# Substitutions in a minibinder against a cell wall hydrolase

The target is a cell wall hydrolase, possibly a single domain of it.

Target sequence: MSLLKGWLSERSKMVSQAVCLAMIMWGEARGEGTQGMIATAYTAVHRSEHYYFPKDVCQVMKQPGQYNFMQHKLPTTDEIKPLIPIAEMILKKKIQDPTKGAMYFHEKSIKPSWARNKPVKIAIGNHIFY

Starting binder, 94 residues: MSKEEIEEKAEDAAEFLFEVDDPEDLAFYIYLHVVYLDIDPDELLKAVEKVYKKKQIDENKKKLIEKLIKALKEAKEKGLSGKSLYKFVKKELQ

Computed backbone of the complex, before any changes:
Amino acid sequence: MSLLKGWLSERSKMVSQAVCLAMIMWGEARGEGTQGMIATAYTAVHRSEHYYFPKDVCQVMKQPGQYNFMQHKLPTTDEIKPLIPIAEMILKKKIQDPTKGAMYFHEKSIKPSWARNKPVKIAIGNHIFY
Amino acid sequence: MSKEEIEEKAEDAAEFLFEVDDPEDLAFYIYLHVVYLDIDPDELLKAVEKVYKKKQIDENKKKLIEKLIKALKEAKEKGLSGKSLYKFVKKELQ
């Protein structure tokens, strides 16, 4: 148990990010299986570590236009509860990154303009990662 | 869960919430803690009031936290939970 107020704030910050990351996994890749959800989650984590993006996964998730589920429907607690432990492991880097450092992805069935000149890092399931 | 554990989780959340300056983000984190992290909203209100009495904050932050305390009290009186709580707090903090 933390006896320092700074530790209490950091614990809540970490858990909040895990919830947001689980929402991303659900919203963007819930039909892709565990590997696909981990891959999608890692793109958000990589963004949060890059100076072009907010340093917090929740703020990355809230960026306008980046995650469509944010404008339609947030998952229920039951839908993301099993994902939260996985999200915590990803945030702690206890699960290996399958994306080779990717920060972007899209479904194979679409050809977004932003991807036109980006080299593909890897394809996982129905997604292409950059 | 014991009374002490419930109070500790609410205090952890309140300490974190005082680090959030943007009103819309603050409303979102309230929702996240109450709905997804199962923080008791009555205990959260108590914890926010406790931190508010102790913490040195500037006038703008003071106004924001006072709006939050008022919104949480009104939400309690109205019996709001889940998404209704979120929508209400978000509106009140604007």
């Amino acid at each position: 148990m933390s006896l320092l107020k700074g530790w209490l704030s950091e614990r809540s910050k970490m858990v909040s990010q895990a919830v947001c990351l689980a929402m991303i996994m659900w919203g963007e890749a819930r039909g892709e299986g565990t590997q696909g959800m981990i891959a999608t989650a890692y793109t958000a984590v990589h963004r949060s570590e890059h100076y072009y993006f907010p340093k917090d996964v929740c703020q990355v998730m809230k960026q306008p236009g980046q995650y469509n589920f944010m404008q339609h429907k947030l998952p229920t607690t039951d839908e993301i509860k099993p994902l939260i432990p996985i999200a915590e492991m990803i945030l702690k880097k206890k699960i290996q990154d399958p994306t080779k450092g990717a920060m972007y992805f899209h479904e194979k069935s679409i050809k977004p303009s932003w991807a036109r000149n980006k080299p593909v890092k890897i394809a996982i399931g129905n997604h292409i990662f950059y | 869960m014991s009374k002490e554990e419930i109070e500790e989780k609410a205090e952890d959340a309140a300490e974190f919430l005082f680090e959030v300056d943007d009103p819309e983000d603050l409303a979102f984190y309230i929702y996240l803690h109450v709905v997804y992290l199962d923080i008791d909203p009555d205990e959260l209100l108590k914890a926010v009031e406790k931190v508010y009495k102790k913490k040195q904050i500037d006038e703008n932050k003071k106004k924001l936290i006072e709006k939050l305390i008022k919104a949480l009290k009104e939400a309690k009186e109205k019996g709001l939970s889940g998404k209704s709580l979120y929508k209400f707090v978000k509106k009140e903090l604007q």

All structures and binding changes here are computed predictions, and none has been checked by measurement.

## The binder's first two helices

Trial 1 changes binder glutamate 8 to glutamine and lysine 83 to glutamate. By the model's reckoning, the variant binds about as well as the parent sequence, which is kept. Either side chain at position 8 only grazes target Leu8, and position 83, in helix 5, has no lasting target contact. Both seem too peripheral for their charges to matter much.

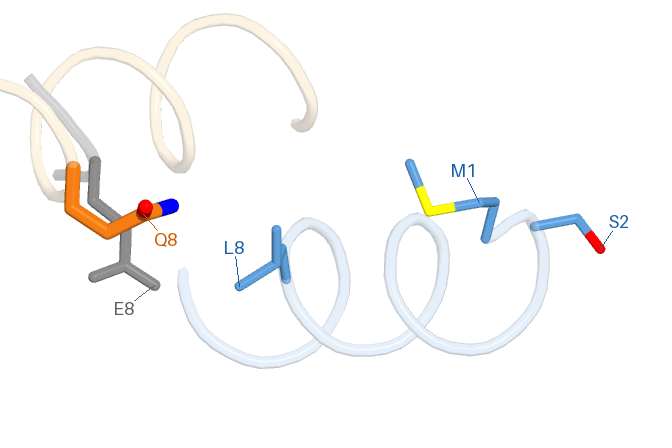
Glutamate 8 to glutamine near target Met1, Ser2 and Leu8, with the old side chain gray, the new one orange and target residues blue. Dashes in these pictures mark polar contacts in a single prediction; some don't hold up in repeat predictions, and the text doesn't count them.

Trial 2 changes glutamate 19 to methionine and tyrosine 36 to phenylalanine. Predicted binding strength is far lower than for the parent sequence, and no reliable complex emerges. Glu19 in helix 1 hydrogen-bonds to target Ser9. Tyr36 in helix 2 lies against target Val19, Met23, Thr77 and Ile80 and hydrogen-bonds to the Pro75 backbone. Both substitutions remove hydrogen-bonding groups, so either could be responsible.

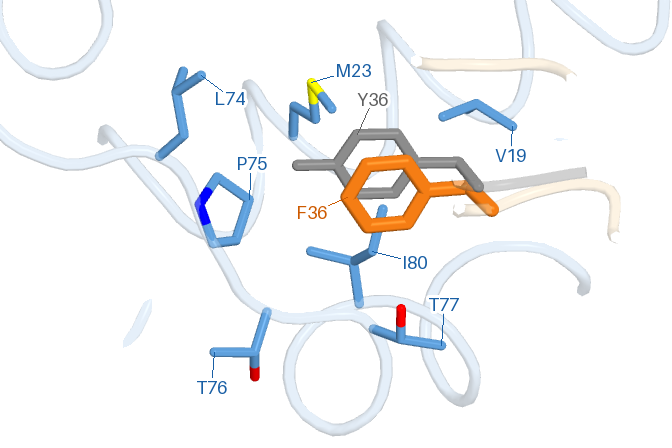
Tyrosine 36 to phenylalanine among target Val19, Met23, Pro75, Thr77 and Ile80.

Trial 3 changes lysine 9 to isoleucine and tyrosine 29 to glutamine. The pair favors binding in the model, and the variant becomes the parent sequence. Position 9 has no stable target contact either way. Tyr29 rests on target Ser16 and Cys58 and hydrogen-bonds to Asp56 and Gln59, whereas Gln29 merely brushes Ser16 and Cys58. Binder Glu15 gains a salt bridge to target Lys5, but the contacts do not really explain the improvement.

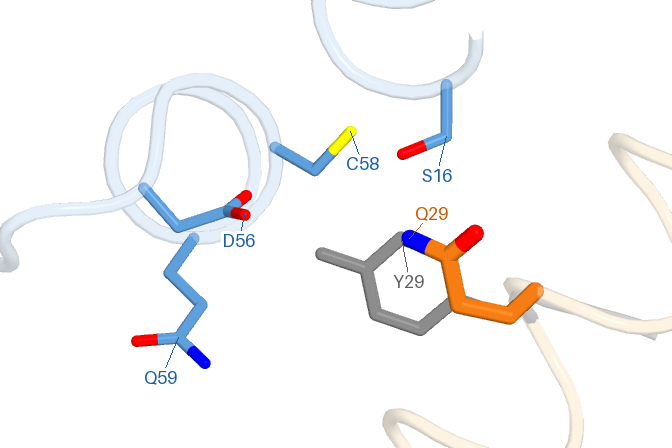
Tyrosine 29 to glutamine beside target Ser16, Asp56, Cys58 and Gln59.

## Around target Ser12, Val19 and Lys62

Trial 4 changes phenylalanine 16 to threonine and leucine 37 to serine. Set against the parent sequence, this variant is a much weaker predicted binder, with no dependable placement on the target. Phe16 covers target Ser12 and Lys13, and Leu37 meets Val15 and Val19. Smaller, polar replacements probably give up nonpolar contact on both helices.

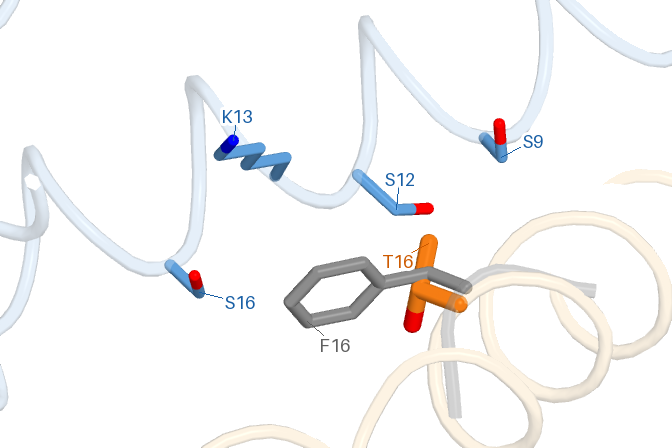
Phenylalanine 16 to threonine, overlaid on the parent pose, near target Ser9, Ser12, Lys13 and Ser16.

Trial 5 changes aspartate 12 to threonine and aspartate 25 to glutamine. On this prediction, binding would be far weaker, and the bound arrangement becomes uncertain. Asp12 touches target Leu8 and has a backbone hydrogen bond with Ser12. Asp25 hydrogen-bonds to target Gln59 and forms a salt bridge with Lys62. Losing either carboxylate may be costly near these lysine-bearing helices.

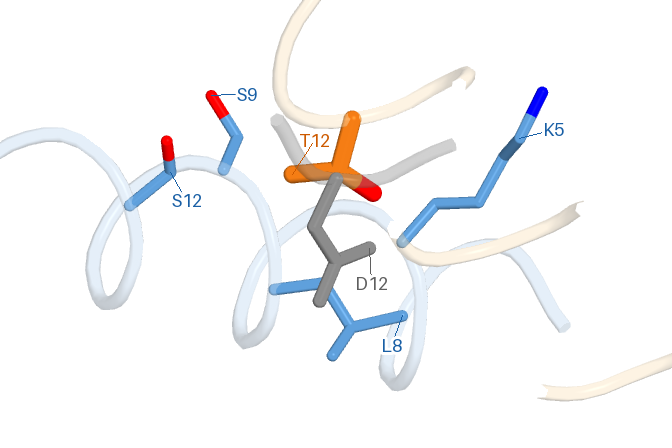
Aspartate 12 to threonine near target Lys5, Leu8, Ser9 and Ser12.

Trial 6 changes phenylalanine 28 to asparagine and tyrosine 36 to isoleucine. The model rates this a much weaker binder than the parent sequence and cannot place it reliably. Phe28 lies against target Met61 and Lys62, a surface that small, polar asparagine would probably cover poorly. Isoleucine has neither the reach of Tyr36 nor a hydroxyl to offer target Pro75.

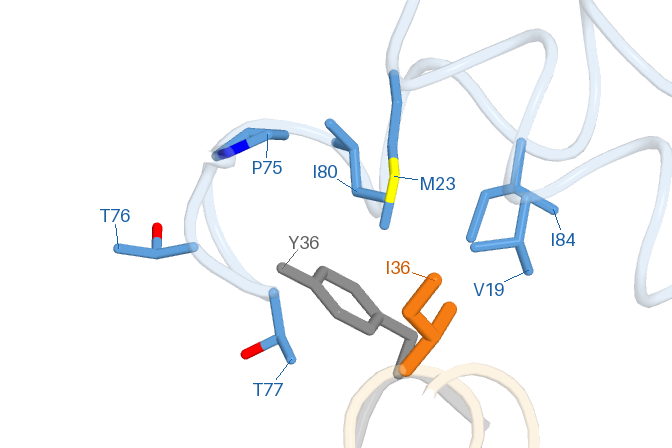
Tyrosine 36 to isoleucine, overlaid on the parent pose, among target Val19, Met23, Pro75 and Ile80.

Trial 7 changes alanine 13 to aspartate and phenylalanine 16 to tryptophan. Computed binding strength falls far below that of the parent sequence, leaving no trustworthy complex. Ala13 has a backbone hydrogen bond with target Ser12, which Phe16 also touches. The helices approach closely here, so an added charge or a larger ring may not fit.

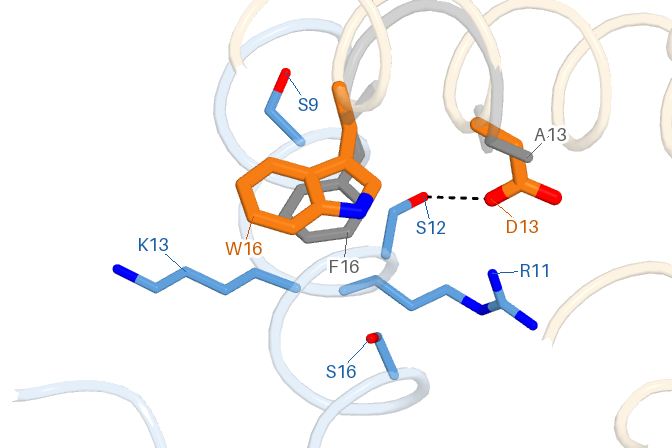
Phenylalanine 16 to tryptophan and alanine 13 to aspartate near target Ser12, Lys13 and Ser16.

## The target's Leu74 loop and Ser9 helix

Trial 8 changes alanine 10 to leucine and tyrosine 31 to phenylalanine. Together they favor predicted binding, and both are carried forward. Tyr31 only skims target Leu74, while Phe31 settles against it, plausibly because a ring without a hydroxyl suits that nonpolar neighbor. Binder Asp12 also gains a hydrogen bond to target Ser12. Position 10 stays clear of the target, though Leu10 could help by stabilizing helix 1.

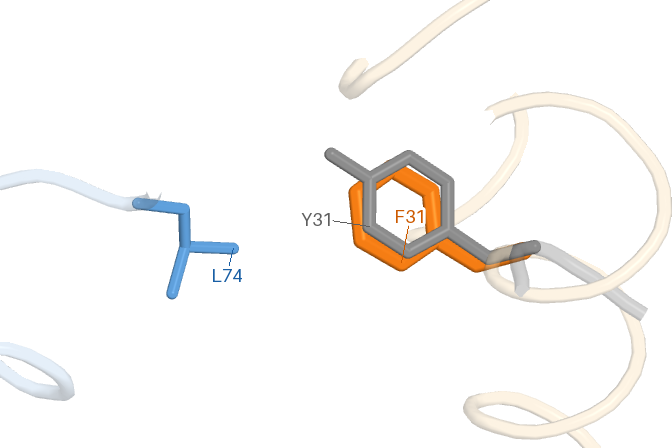
Tyrosine 31 to phenylalanine beside target Leu74.

Trial 9 changes glutamate 19 to leucine and leucine 32 to isoleucine. Compared with the parent sequence, the variant is a weaker predicted binder. Ile32 keeps the contacts with target Ser16 and Val19 and adds Cys20. Leu19 escapes the like charge of target Glu10 but cannot hydrogen-bond to Ser9, which may be the greater effect.

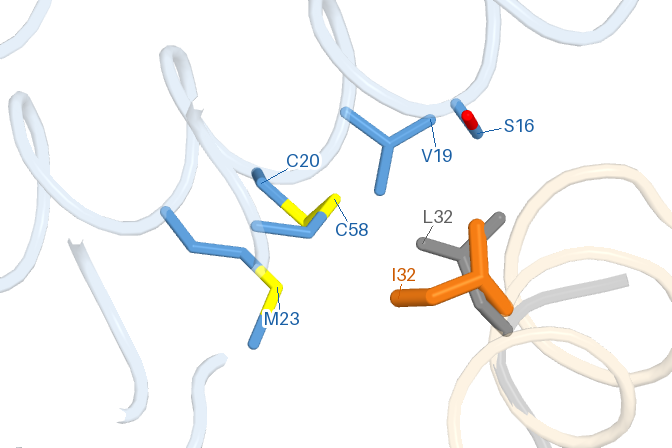
Leucine 32 to isoleucine near target Ser16, Val19 and Cys20.

Trial 10 changes glutamate 15 to valine and, again, leucine 32 to isoleucine. On this prediction, binding would be stronger, so this is the new parent sequence. Val15 sits against target Ser9, which Glu15 hardly reaches, and Ile32 still meets Ser16 and Val19. Binder Ile9 and Asp12 pick up contacts with target Arg11, suggesting that helix 1 seats more closely. With Ile32 common to both trials, Leu19 looks like the liability in trial 9.

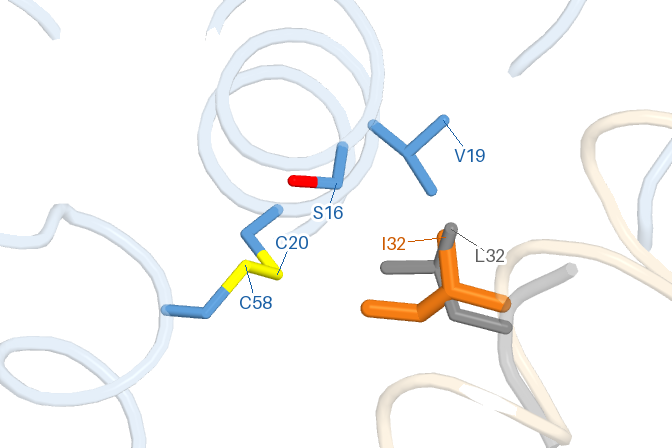
Leucine 32 to isoleucine beside target Ser16, Val19, Cys20 and Cys58.

Trial 11 changes aspartate 12 to glutamine and isoleucine 32 to tyrosine. By the model's reckoning, binding is far weaker than for the parent sequence, with no well-defined complex. Asp12 now hydrogen-bonds to the backbone of target Ser9, Arg11 and Ser12, and to the Ser12 side chain. Longer, neutral glutamine may not reproduce that network, and tyrosine could crowd target Ser16 and Val19.

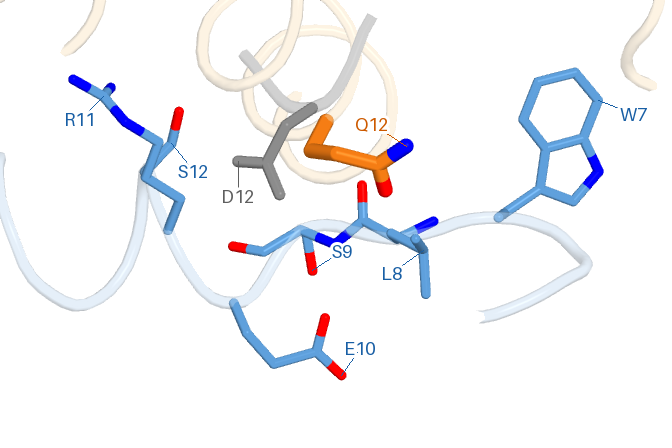
Aspartate 12 to glutamine, overlaid on the parent pose, near target Ser9, Arg11 and Ser12.

Trial 12 changes isoleucine 9 to tyrosine and glutamine 29 to leucine. Predicted binding strength is much lower than for the parent sequence. Tyr9 keeps target Arg11 and reaches Ser12, while Leu29 only brushes Ser16. Binder Asp12 and Ala13 each lose a hydrogen bond with target Ser12, so the large ring may be displacing more useful contacts.

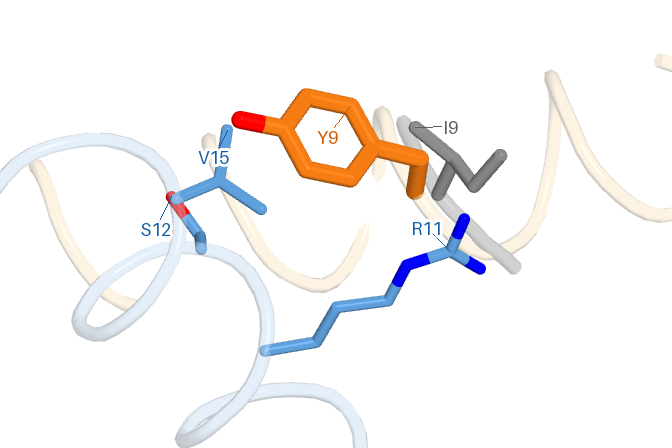
Isoleucine 9 to tyrosine near target Arg11, Ser12 and Val15.

## Opposite target Arg11 and Lys62

Trial 13 changes aspartate 12 to glutamate and phenylalanine 28 to leucine. The combination disfavors binding in the model. Glu12 forms a salt bridge with target Arg11 but loses the hydrogen-bond network of Asp12, which suggests that length matters as well as charge. Leu28 keeps target Lys62 and gives up Met61.

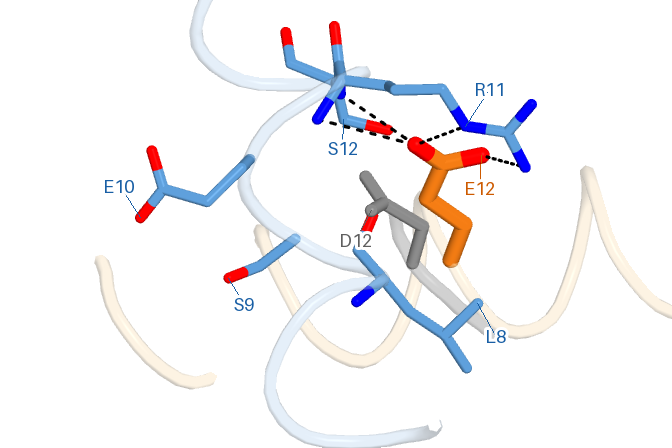
Aspartate 12 to glutamate near target Leu8, Ser9, Arg11 and Ser12.

Trial 14 changes aspartate 25 to tyrosine and phenylalanine 28 to arginine. Set against the parent sequence, this is a far weaker predicted binder, and its placement is unreliable. Both original residues contact target Lys62, Asp25 through a salt bridge. Removing that acid while adding a positive charge probably makes this patch repel the lysine.

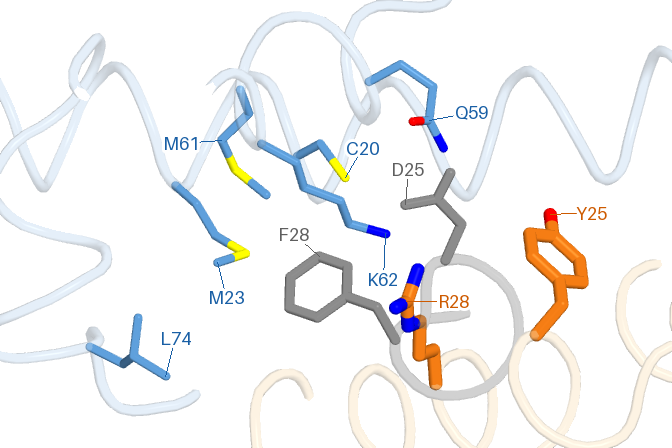
Phenylalanine 28 to arginine and aspartate 25 to tyrosine near target Gln59, Met61 and Lys62.

Trial 15 changes aspartate 25 to glutamate and phenylalanine 28 to leucine. On this prediction, binding would be stronger, and the variant becomes the parent sequence. The local contacts do not show why: Glu25 touches target Lys62 without the salt bridge and approaches the like-charged Asp56, while Leu28 again gives up Met61. New contacts elsewhere may contribute, with binder Phe16 meeting target Ser16, Tyr36 meeting Pro75 and Tyr86 meeting Leu74. Since Leu28 is tolerated here, Glu12 is the likelier problem in trial 13.

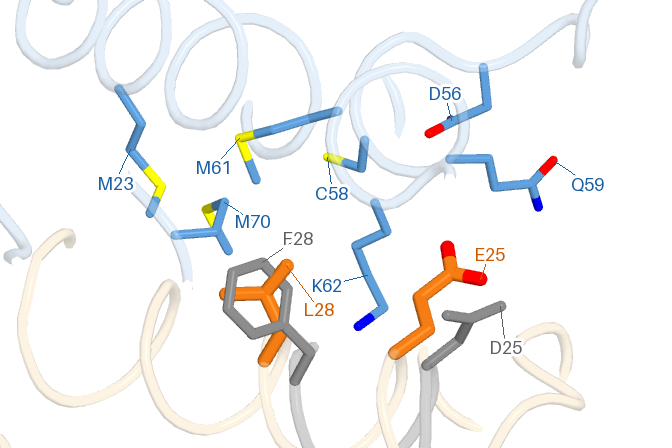
Phenylalanine 28 to leucine and aspartate 25 to glutamate near target Asp56, Met61 and Lys62.

## Along the face of binder helices 1 and 2

Trial 16 changes alanine 13 to glutamate and leucine 37 to phenylalanine. The model makes this a much weaker binder than the parent sequence and finds no convincing complex. As in trial 7, an acid replaces the small residue beside target Ser12. Phenylalanine keeps position 37 nonpolar but may be too bulky against target Val15 and Val19.

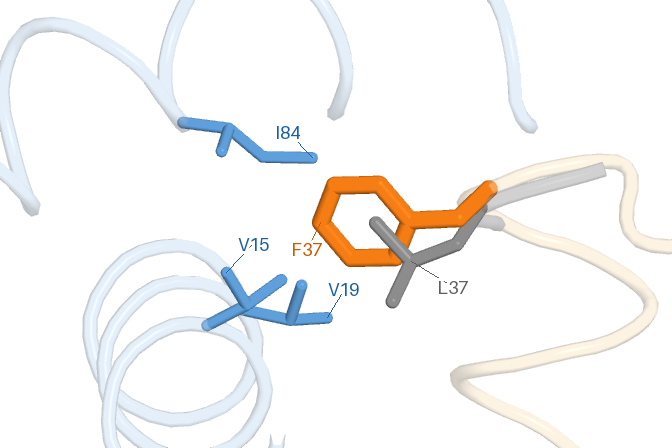
Leucine 37 to phenylalanine, overlaid on the parent pose, near target Val15, Val19 and Ile84.

Trial 17 changes isoleucine 9 to leucine and tyrosine 36 to tryptophan. Computed binding strength is far below that of the parent sequence, and the docking is uncertain. Ile9 touches only target Arg11, and leucine is a mild change. Trp36 is the likelier cause, since it puts a wider ring among target Val19, Met23 and Ile80 and lacks the hydroxyl for Pro75.

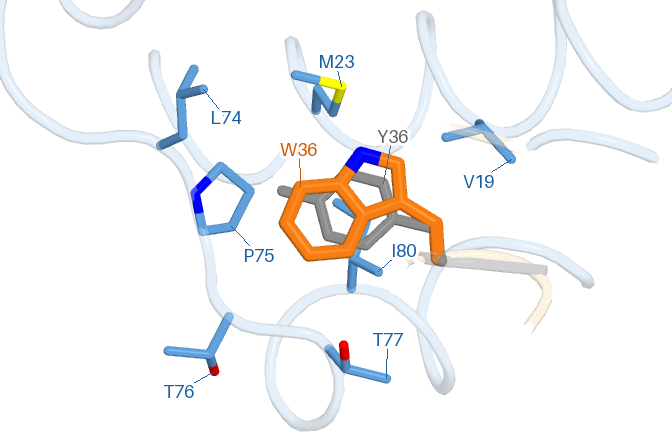
Tyrosine 36 to tryptophan among target Val19, Met23, Pro75, Thr77 and Ile80.

Trial 18 changes aspartate 12 to glutamine and valine 15 to tyrosine. The pair strongly disfavors predicted binding. Gln12 touches target Leu8 and Arg11 but makes none of aspartate's hydrogen bonds to Ser9 and Ser12. Tyr15 contacts target Lys5 in place of Leu8 and Ser9, and binder Ile9 loses target Arg11. Helix 1 appears less well seated.

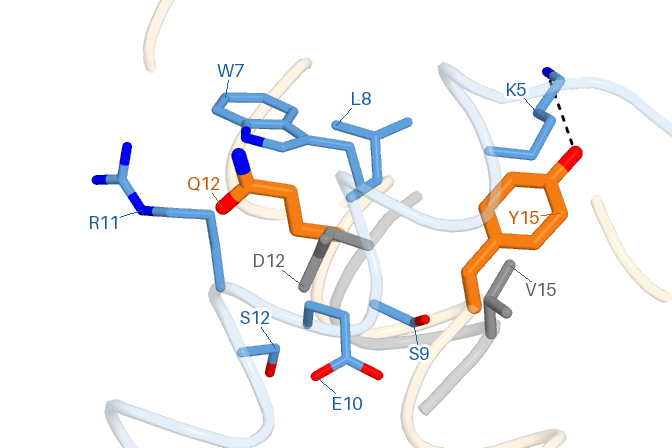
Aspartate 12 to glutamine and valine 15 to tyrosine near target Lys5, Leu8, Ser9 and Ser12.

Trial 19 changes phenylalanine 16 to valine and leucine 28 back to phenylalanine. Relative to the parent sequence, the variant is a much weaker predicted binder. Phe28 regains target Met61, but Val16 keeps only Ser12 and Lys13, losing Ser9 and Ser16. Binder Asp12 also loses its hydrogen bond to the target's Ser9 backbone. Earlier parent sequences carry Phe28, so the smaller residue at 16 is the main suspect.

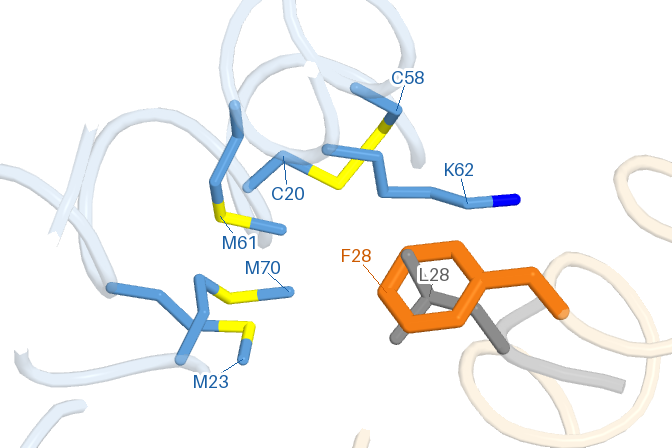
Leucine 28 to phenylalanine near target Cys20, Met23, Met61 and Lys62.

## The interface as a whole

The best design comes from trial 15 and carries Ile9, Leu10, Val15, Glu25, Leu28, Gln29, Phe31 and Ile32. Its predicted binding is far better than that of the starting binder, and its interface is modelled with confidence.

Final binder: MSKEEIEEILEDAAVFLFEVDDPEELALQIFIHVVYLDIDPDELLKAVEKVYKKKQIDENKKKLIEKLIKALKEAKEKGLSGKSLYKFVKKELQ

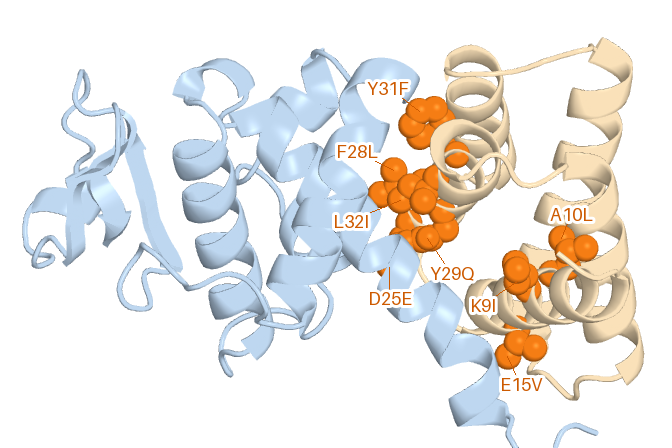
The final complex, with the target pale blue, the binder pale orange and side chains that differ from the start as orange spheres.

Substitutions come in pairs throughout, so preferences at single positions are inferences. On binder helix 1, the predictions favor short, precisely placed polar groups: Asp12 for target Ser9 and Ser12, and Glu19 for Ser9. Around them they favor a small Ala13, a compact Val15 and a Phe16 ring spanning target Ser9 to Ser16.

On helix 2, they favor Tyr36, with its ring among target Val19, Met23 and Ile80 and its hydrogen bond to Pro75. Medium aliphatic residues at 32 and 37 suit target Val19, and Phe31 suits Leu74. Near target Lys62, they favor an acid at 25 and leucine or phenylalanine at 28, with binder Glu24 supplying the salt bridge in the final design.

The predictions argue against replacing Asp12, Phe16 or Tyr36, even with close relatives. They also disfavor acids at 13, nonpolar residues at 19, a positive charge facing target Lys62, and bulky rings at 9, 15, 32 or 37.